Side-chain edits to a nanobody against ALG13

The target is UDP-N-acetylglucosamine transferase subunit ALG13 from Bacillaceae, or possibly one domain of it: MIIQKEIEIMVQHIIRELIVEFGKCETEAKELIKKSGAVKSLMEDPIGFHESPYHWALSILTDADDLETLEKYLSQQ

The starting binder is a 120-residue nanobody: EVQLVESGGGLVQPGGSLTLSCAASGSTISNDGMAWYRQAPGKKRELVAGIYKTGSTLYMDSVKGRFTISRDNAKNSVYLQMNSLRAEDTAVYYCAALVRLGRPDIQLYWGQGTLVTVSS

In silico complex, binder last:
């Protein structure tokens, strides 16, 4: 379906942000996205497609209470 | 609309103490994280201390053992207790909050800053 394909595209973009901007490996990035419920959120409220993949990555890491990564993020602000 | 207001800055002698306060409005205190930053004239802004929603804290090396960050959920506020102040602590101190407005809507909000001057 069209929305399912859009979700797959957004997920790939979020994986790249988690790897490139937040230093995760692909396996970690996939697990973070799975645990976050981001796919369910996108299916239930498509307004989330208007948010950047970077914004999704930050939200996912905050939900995961990934203190080390958030410390790094805060230090760069 | 989320607003952060710092207070408690001022002039203090070396070795003295100050308590900075940051009151948040327009959001509940269940922010995902709050932090204090500082910026001295001609320097880059630097993270001083942070407190996570779980209560975990972080500090830059130069302030460990001297500064303590805490939060009070009932007052929707975060505090920075600064002890054993040194001239190099002179800066404008900024409060920042990582506020969840939705999924994935999480944003970093900034206060206007409060000046701390440590001088004889």
């Amino acid at each position: 379906m069209i929305i399912q394909k859009e979700i797959e595209i957004m997920v790939q973009h979020i994986i790249r942000e988690l790897i490139v901007e937040f230093g995760k490996c692909e396996t970690e990035a996939k697990e973070l996205i799975k645990k976050s419920g981001a796919v369910k959120s996108l299916m239930e409220d498509p307004i989330g497609f208007h948010e950047s993949p970077y914004h999704w990555a930050l939200s996912i890491l905050t939900d995961a209470d990934d203190l080390e990564t958030l410390e790094k993020y805060l230090s760069q602000q | 609309e989320v607003q952060l207001v710092e207070s408690g800055g001022g002039l203090v002698q070396p070795g003295g103490s100050l308590t900075l306060s940051c009151a948040a409005s327009g959001s509940t205190i269940s922010n995902d994280g709050m932090a204090w930053y500082r910026q001295a004239p001609g320097k880059k802004r630097e993270l001083v201390a942070g407190i996570y929603k779980t209560g975990s804290t972080l500090y830059m090396d130069s302030v460990k053992g001297r500064f303590t960050i805490s939060r009070d959920n009932a007052k929707n506020s975060v505090y920075l207790q600064m002890n054993s102040l040194r001239a190099e602590d002179t800066a404008v101190y900024y409060c920042a909050a990582l506020v969840r407005l939705g999924r994935p809507d999480i944003q970093l909000y900034w206060g206007q800053g409060t000046l701390v001057t440590v001088s004889s």

The site is mostly helical, with an acidic pair, target D63 and D65, lying between nonpolar residues such as target W56, L67 and L74. Numbering is sequential along each chain and follows no antibody scheme. All structures and binding effects here are computed estimates that experiments would have to confirm. Each candidate edits the working design, meaning the best binder so far, and is compared with it.

1. Problem: Would Y52G, P104F and L108M strengthen the binder's grip? Solution: Yes, predicted binding strengthens, and this becomes the working design. In CDR2, G52 gives up tyrosine's packing and its hydrogen bond to the target T62 backbone. In CDR3, F104 adds target H55 and S59 to its contacts, while M108 trades target Q77 for L74 and S75. The pose shifts too, and no single edit can be credited.

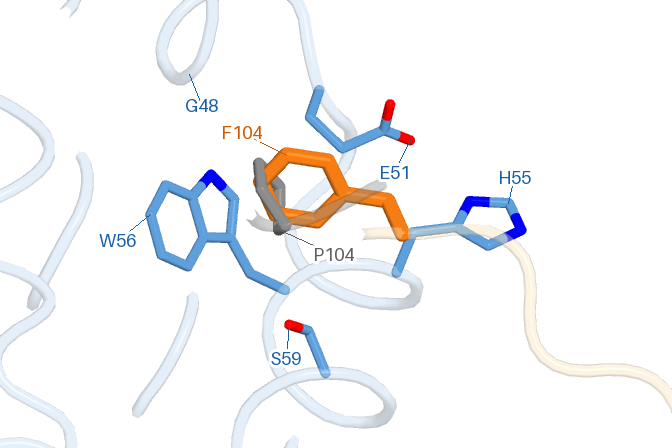
P104F is shown with the old side chain gray, the new one orange, and target G48, E51, H55, W56 and S59 blue. Here and below, any dashes link polar atoms that lie close in one sampled model; a bond that most other predictions lack is treated as absent in the text.

2. Problem: Are K53D and R103L deleterious to binding? Solution: Yes, severely so in the prediction. K53 in CDR2 lies against target D63 and D65, and R103 in CDR3 hydrogen-bonds to target S41 and S59. The candidate cannot be placed reliably, but aspartate would plausibly repel the acidic pair.

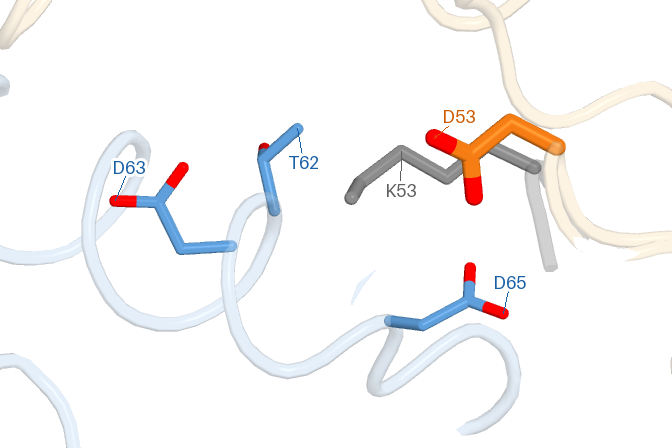
K53D is laid onto the earlier design's pose, beside target T62, D63 and D65.

3. Problem: Would you keep or drop the candidate with A35G and G52A? Solution: Drop it; predicted binding suffers greatly. Position 35 in CDR1 only grazes target E71 either way. A52 rests on target L67, but binder K53 and T54 lose their backbone hydrogen bonds to target D65, so even a methyl group may disturb this loop.

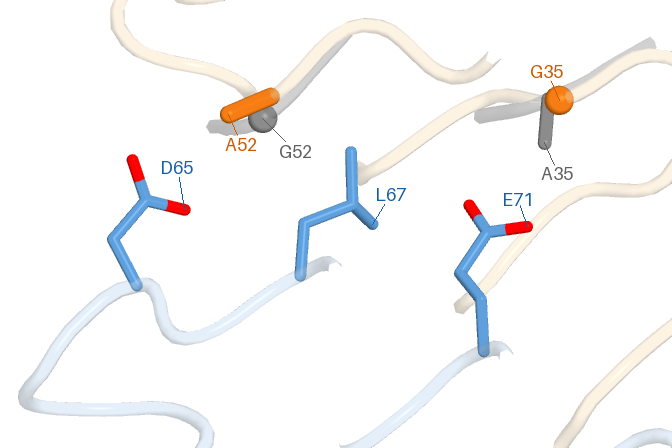
G52A and A35G appear with target D65, L67 and E71.

4. Problem: If built, would a candidate with R100Q and F104P beat the working design? Solution: Probably not; it is expected to fall far short. Q100 in CDR3 still hydrogen-bonds to target S59 but, being neutral, loses the salt bridge to target D63. P104 no longer reaches target S59.

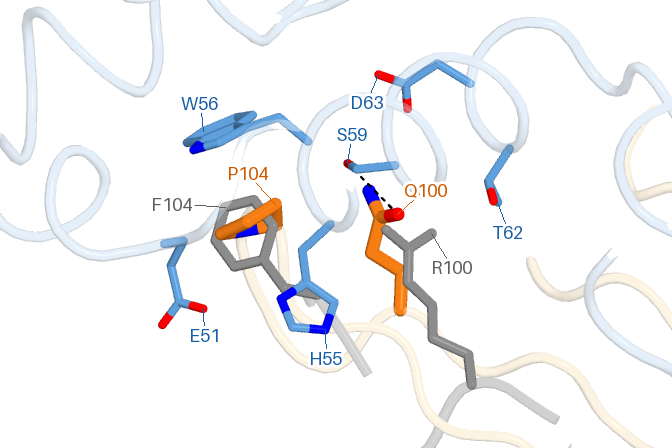
F104P and R100Q appear with target E51, H55, W56, S59, T62 and D63.

5. Problem: Do R100L, R103G and F104R reduce affinity? Solution: Yes, they sharply reduce predicted affinity. CDR3 gives up the arginines that bond to target S41, S59 and D63, along with the ring against target W56. No dependable pose emerges, and the cost cannot be divided among the edits.

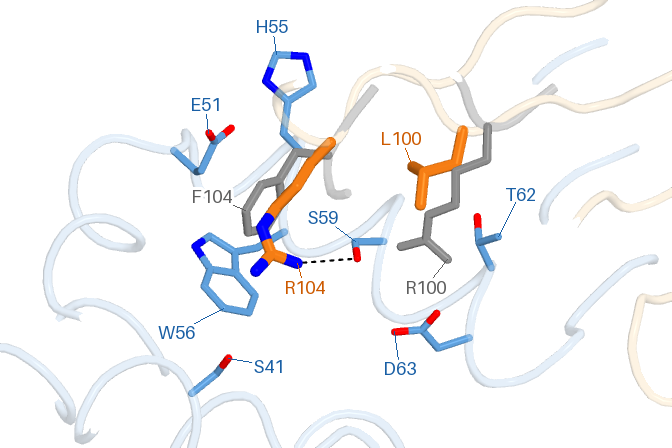
F104R and R100L appear with target S41, E51, H55, W56, S59, T62 and D63.

6. Problem: Does the candidate with G52V and F104I bind more tightly? Solution: No; modelled binding is much weaker. V52 presses on target D65 and L67, which glycine only brushes, while I104 leaves target H55 and S59 and gains G48. The pose shifts, possibly to accommodate the branched side chains.

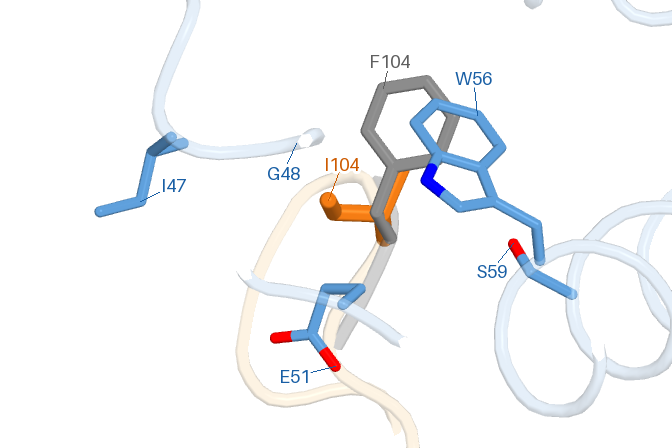
F104I appears with target I47, G48, E51, W56 and S59, the old binder laid onto the new pose.

7. Problem: Would F104P alone strengthen the grip? Solution: No, it weakens the predicted grip. The smaller proline loses target S59, and binder framework Y37 loses its hydrogen bonds to target E71. The decline is milder than in candidate 4, suggesting that R100Q carries its own cost there.

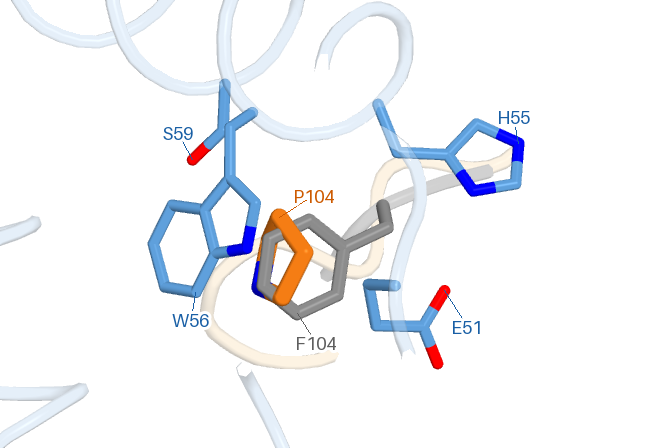
F104P appears with target E51, H55, W56 and S59.

8. Problem: Are G33I and K53R deleterious to binding? Solution: No; they are predicted to be advantageous, and both join the working design. I33 in CDR1 settles against target T62 and L67, apparently filling space that glycine leaves empty. R53 adds a salt bridge to target D65 and hydrogen bonds to the target backbone at T62 and D63. The pose shifts, moving binder Y37 from target E71 to L74.

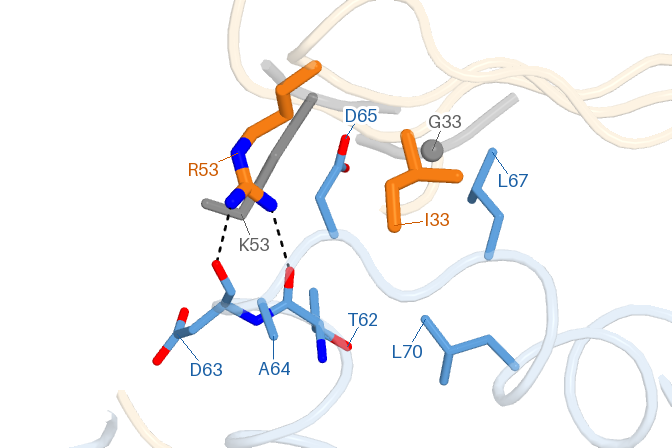
K53R and G33I appear with target T62, D63, A64, D65, L67 and L70.

9. Problem: Would you keep or drop the candidate with I51L and G52R? Solution: Drop it; computed binding suffers badly. Position 51 in CDR2 hardly meets the target before or after. R52 gains contact with target D65 and L67, but binder Y37 and L47 lose target L74. Its bulk may outweigh any benefit from its charge.

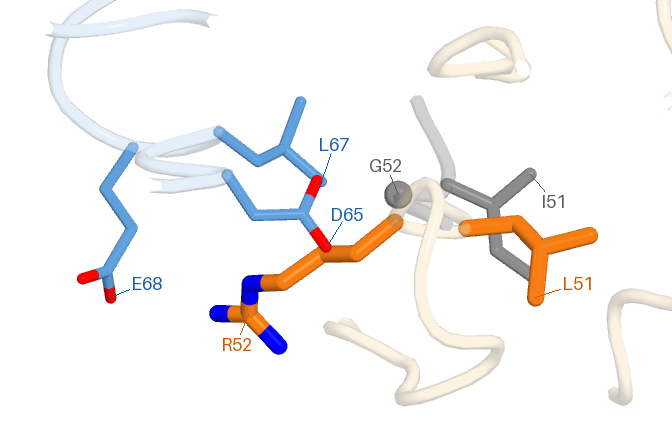
G52R and I51L appear with target D65, L67 and E68.

10. Problem: If built, would a G52D candidate beat the working design? Solution: Probably not; it is predicted to fall short. Aspartate puts negative charge beside target D65, and binder T54 loses its hydrogen bonds to that residue. Repulsion and the loss of glycine's compactness may both contribute.

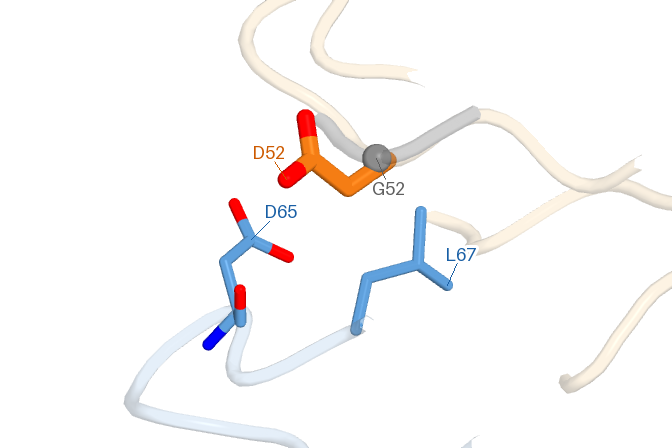
G52D appears with target D65 and L67.

11. Problem: Do R53P and L58R reduce affinity? Solution: Yes, predicted affinity falls steeply. P53 loses arginine's hydrogen bonds and salt bridge, and proline has no backbone NH to offer target D65. In CDR2, R58 exchanges contact with target E71 for a salt bridge to target E68, which apparently cannot compensate.

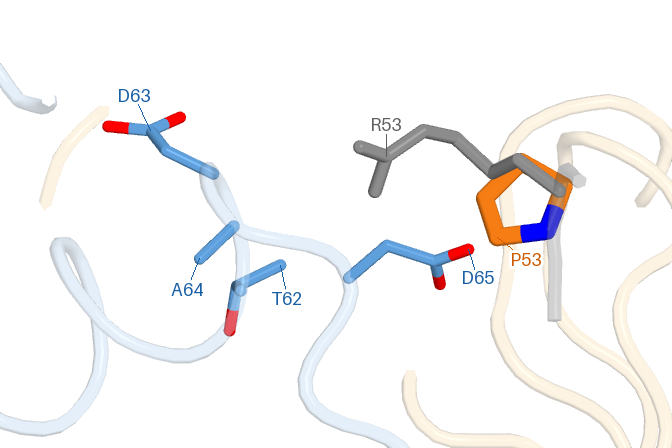
R53P appears with target T62, D63, A64 and D65.

12. Problem: Does the candidate with I51F and T57V bind more tightly? Solution: No; predicted binding is far weaker. Both CDR2 positions merely skim target L67 before and after, so their contacts explain little. Binder R53 loses its salt bridge to target D65, hinting at an indirect effect on the loop.

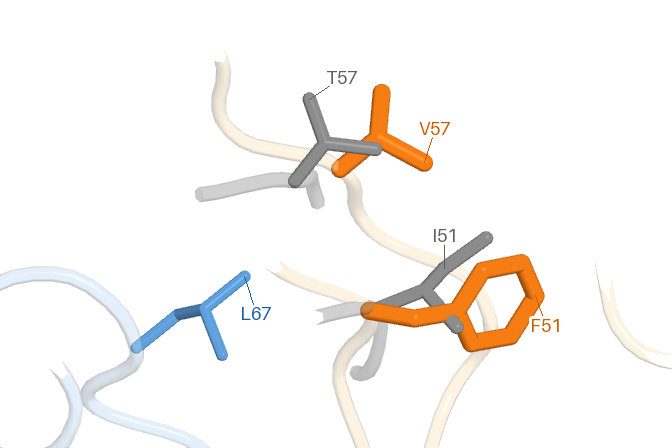
I51F and T57V appear with target L67.

13. Problem: Would R53K strengthen the grip? Solution: No, predicted binding stays roughly where it was, and R53 is retained. Lysine loses the salt bridge but preserves the hydrogen bonds to target T62, D63 and D65. This points to G33I as the main source of the gain in candidate 8.

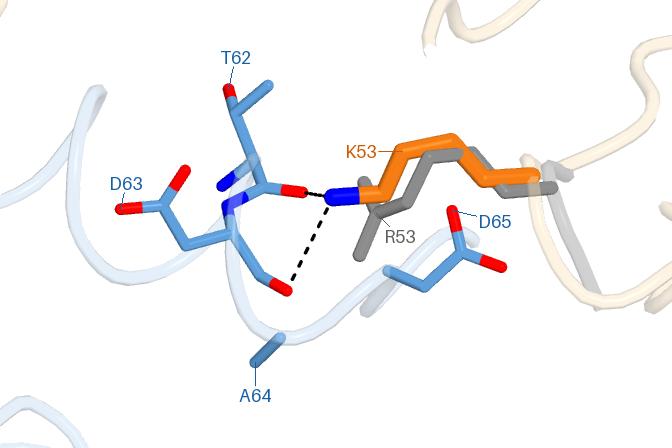
R53K appears with target T62, D63, A64 and D65.

14. Problem: Is I51F alone deleterious to binding? Solution: Yes, it is predicted to be deleterious. Like isoleucine, F51 scarcely reaches target L67, yet binder Y37 loses its hydrogen bond to target L74, and binder L47 leaves target L74 and S75. The ring may alter how the binder sits. Candidate 12 fares worse still, suggesting an added cost from T57V.

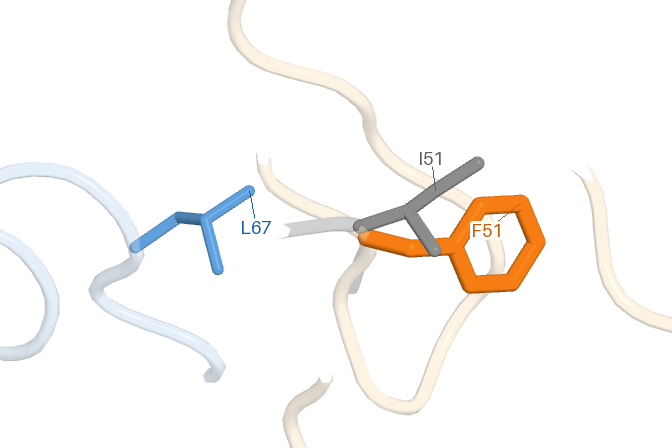
I51F appears with target L67.

15. Problem: Would you keep or drop the T54S candidate? Solution: Either way; predicted binding hardly shifts, and T54 stays. Serine preserves this CDR2 position's backbone and side-chain hydrogen bonds to target D65. Threonine's packing and the bond from binder S56 to target D65 disappear, apparently at little cost.

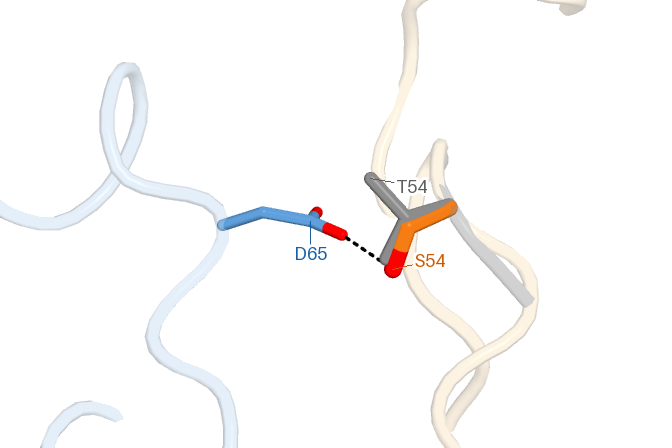
T54S appears with target D65.

16. Problem: If built with I33 and R53 in place, would an F104P candidate beat the working design? Solution: Most likely, yes; predicted binding improves, and P104 is carried forward. Proline trades target G48 for H55 while holding target E51 and W56, and binder R103 gains packing against target S41 and W56. The same edit loses in candidate 7, so its value seems to depend on the pose: here F104 has no packing against target S59 to give up.

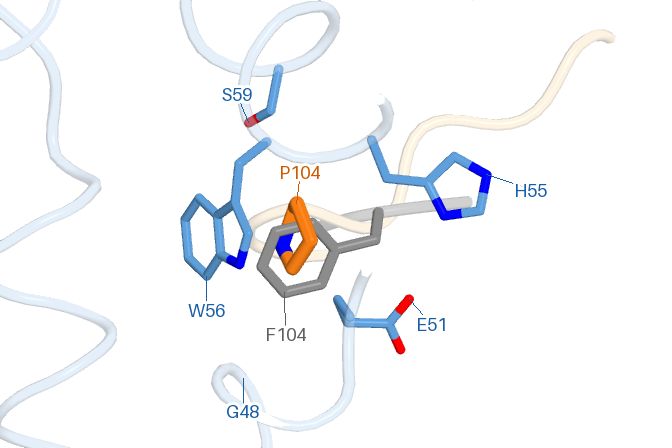
F104P appears with target G48, E51, H55, W56 and S59.

17. Problem: Do I33T and P104W reduce affinity? Solution: Yes, they reduce modelled affinity. The smaller, more polar T33 loosens contact with target T62 and L67. W104 leaves target E51 and H55 for S41 and S59, and binder D105 ends up near the like-charged target E51. Either edit could be responsible.

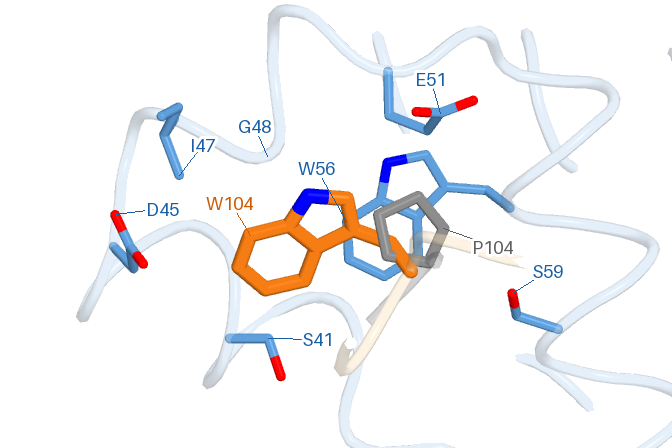
P104W appears with target S41, D45, I47, G48, E51, W56 and S59.

18. Problem: Does the candidate with R53N, R103Q and P104I bind more tightly? Solution: No; computed binding is weaker. N53 keeps only its backbone hydrogen bond to target D65, Q103 loses the salt bridge to target D63, and I104 swaps target H55 for S59. Removing two positive charges beside the acidic pair is a plausible cause.

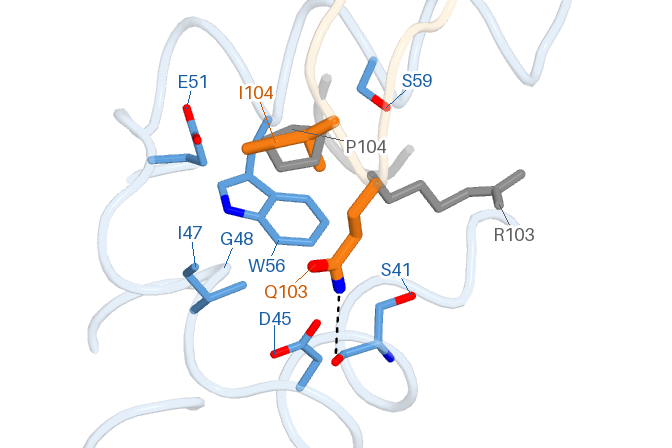
R103Q and P104I appear with target S41, D45, I47, G48, E51, W56 and S59.

The best design overall is candidate 16: EVQLVESGGGLVQPGGSLTLSCAASGSTISNDIMAWYRQAPGKKRELVAGIGRTGSTLYMDSVKGRFTISRDNAKNSVYLQMNSLRAEDTAVYYCAALVRLGRPDIQMYWGQGTLVTVSS

It differs from the start by G33I, Y52G, K53R and L108M. Its predicted binding is far better, and its interface is modelled with confidence.

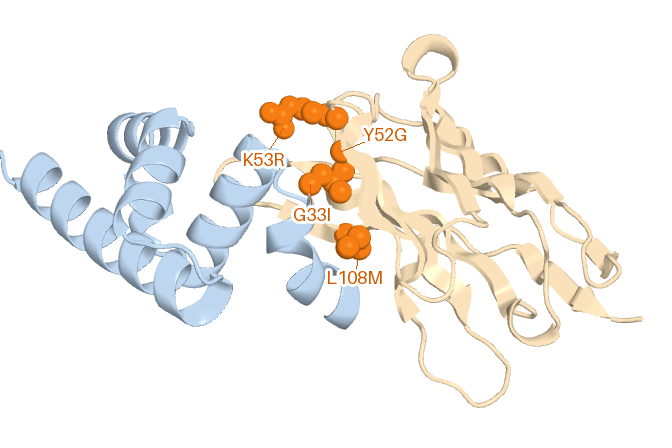
The whole final complex shows the target in pale blue and the binder in pale orange, with side chains that differ from the start as orange spheres.

The predictions favor a binder that meets target D63 and D65 with positive charge and hydrogen bonds: arginine or lysine at 53, threonine or serine at 54, and arginine at 100 and probably 103, although R103 is never edited alone. They also favor nonpolar isoleucine at 33 against target T62 and L67, glycine at 52 and, in the final setting, proline at 104 against target W56. Binder framework residues Y37, R45, L47 and W110 hold the target around L74 and Q77, though none is tested, and the contribution of binder M108 is unresolved. The predictions argue against acidic side chains near target D65, phenylalanine at 51 and, on evidence from combined edits, added bulk at 52 or proline at 53.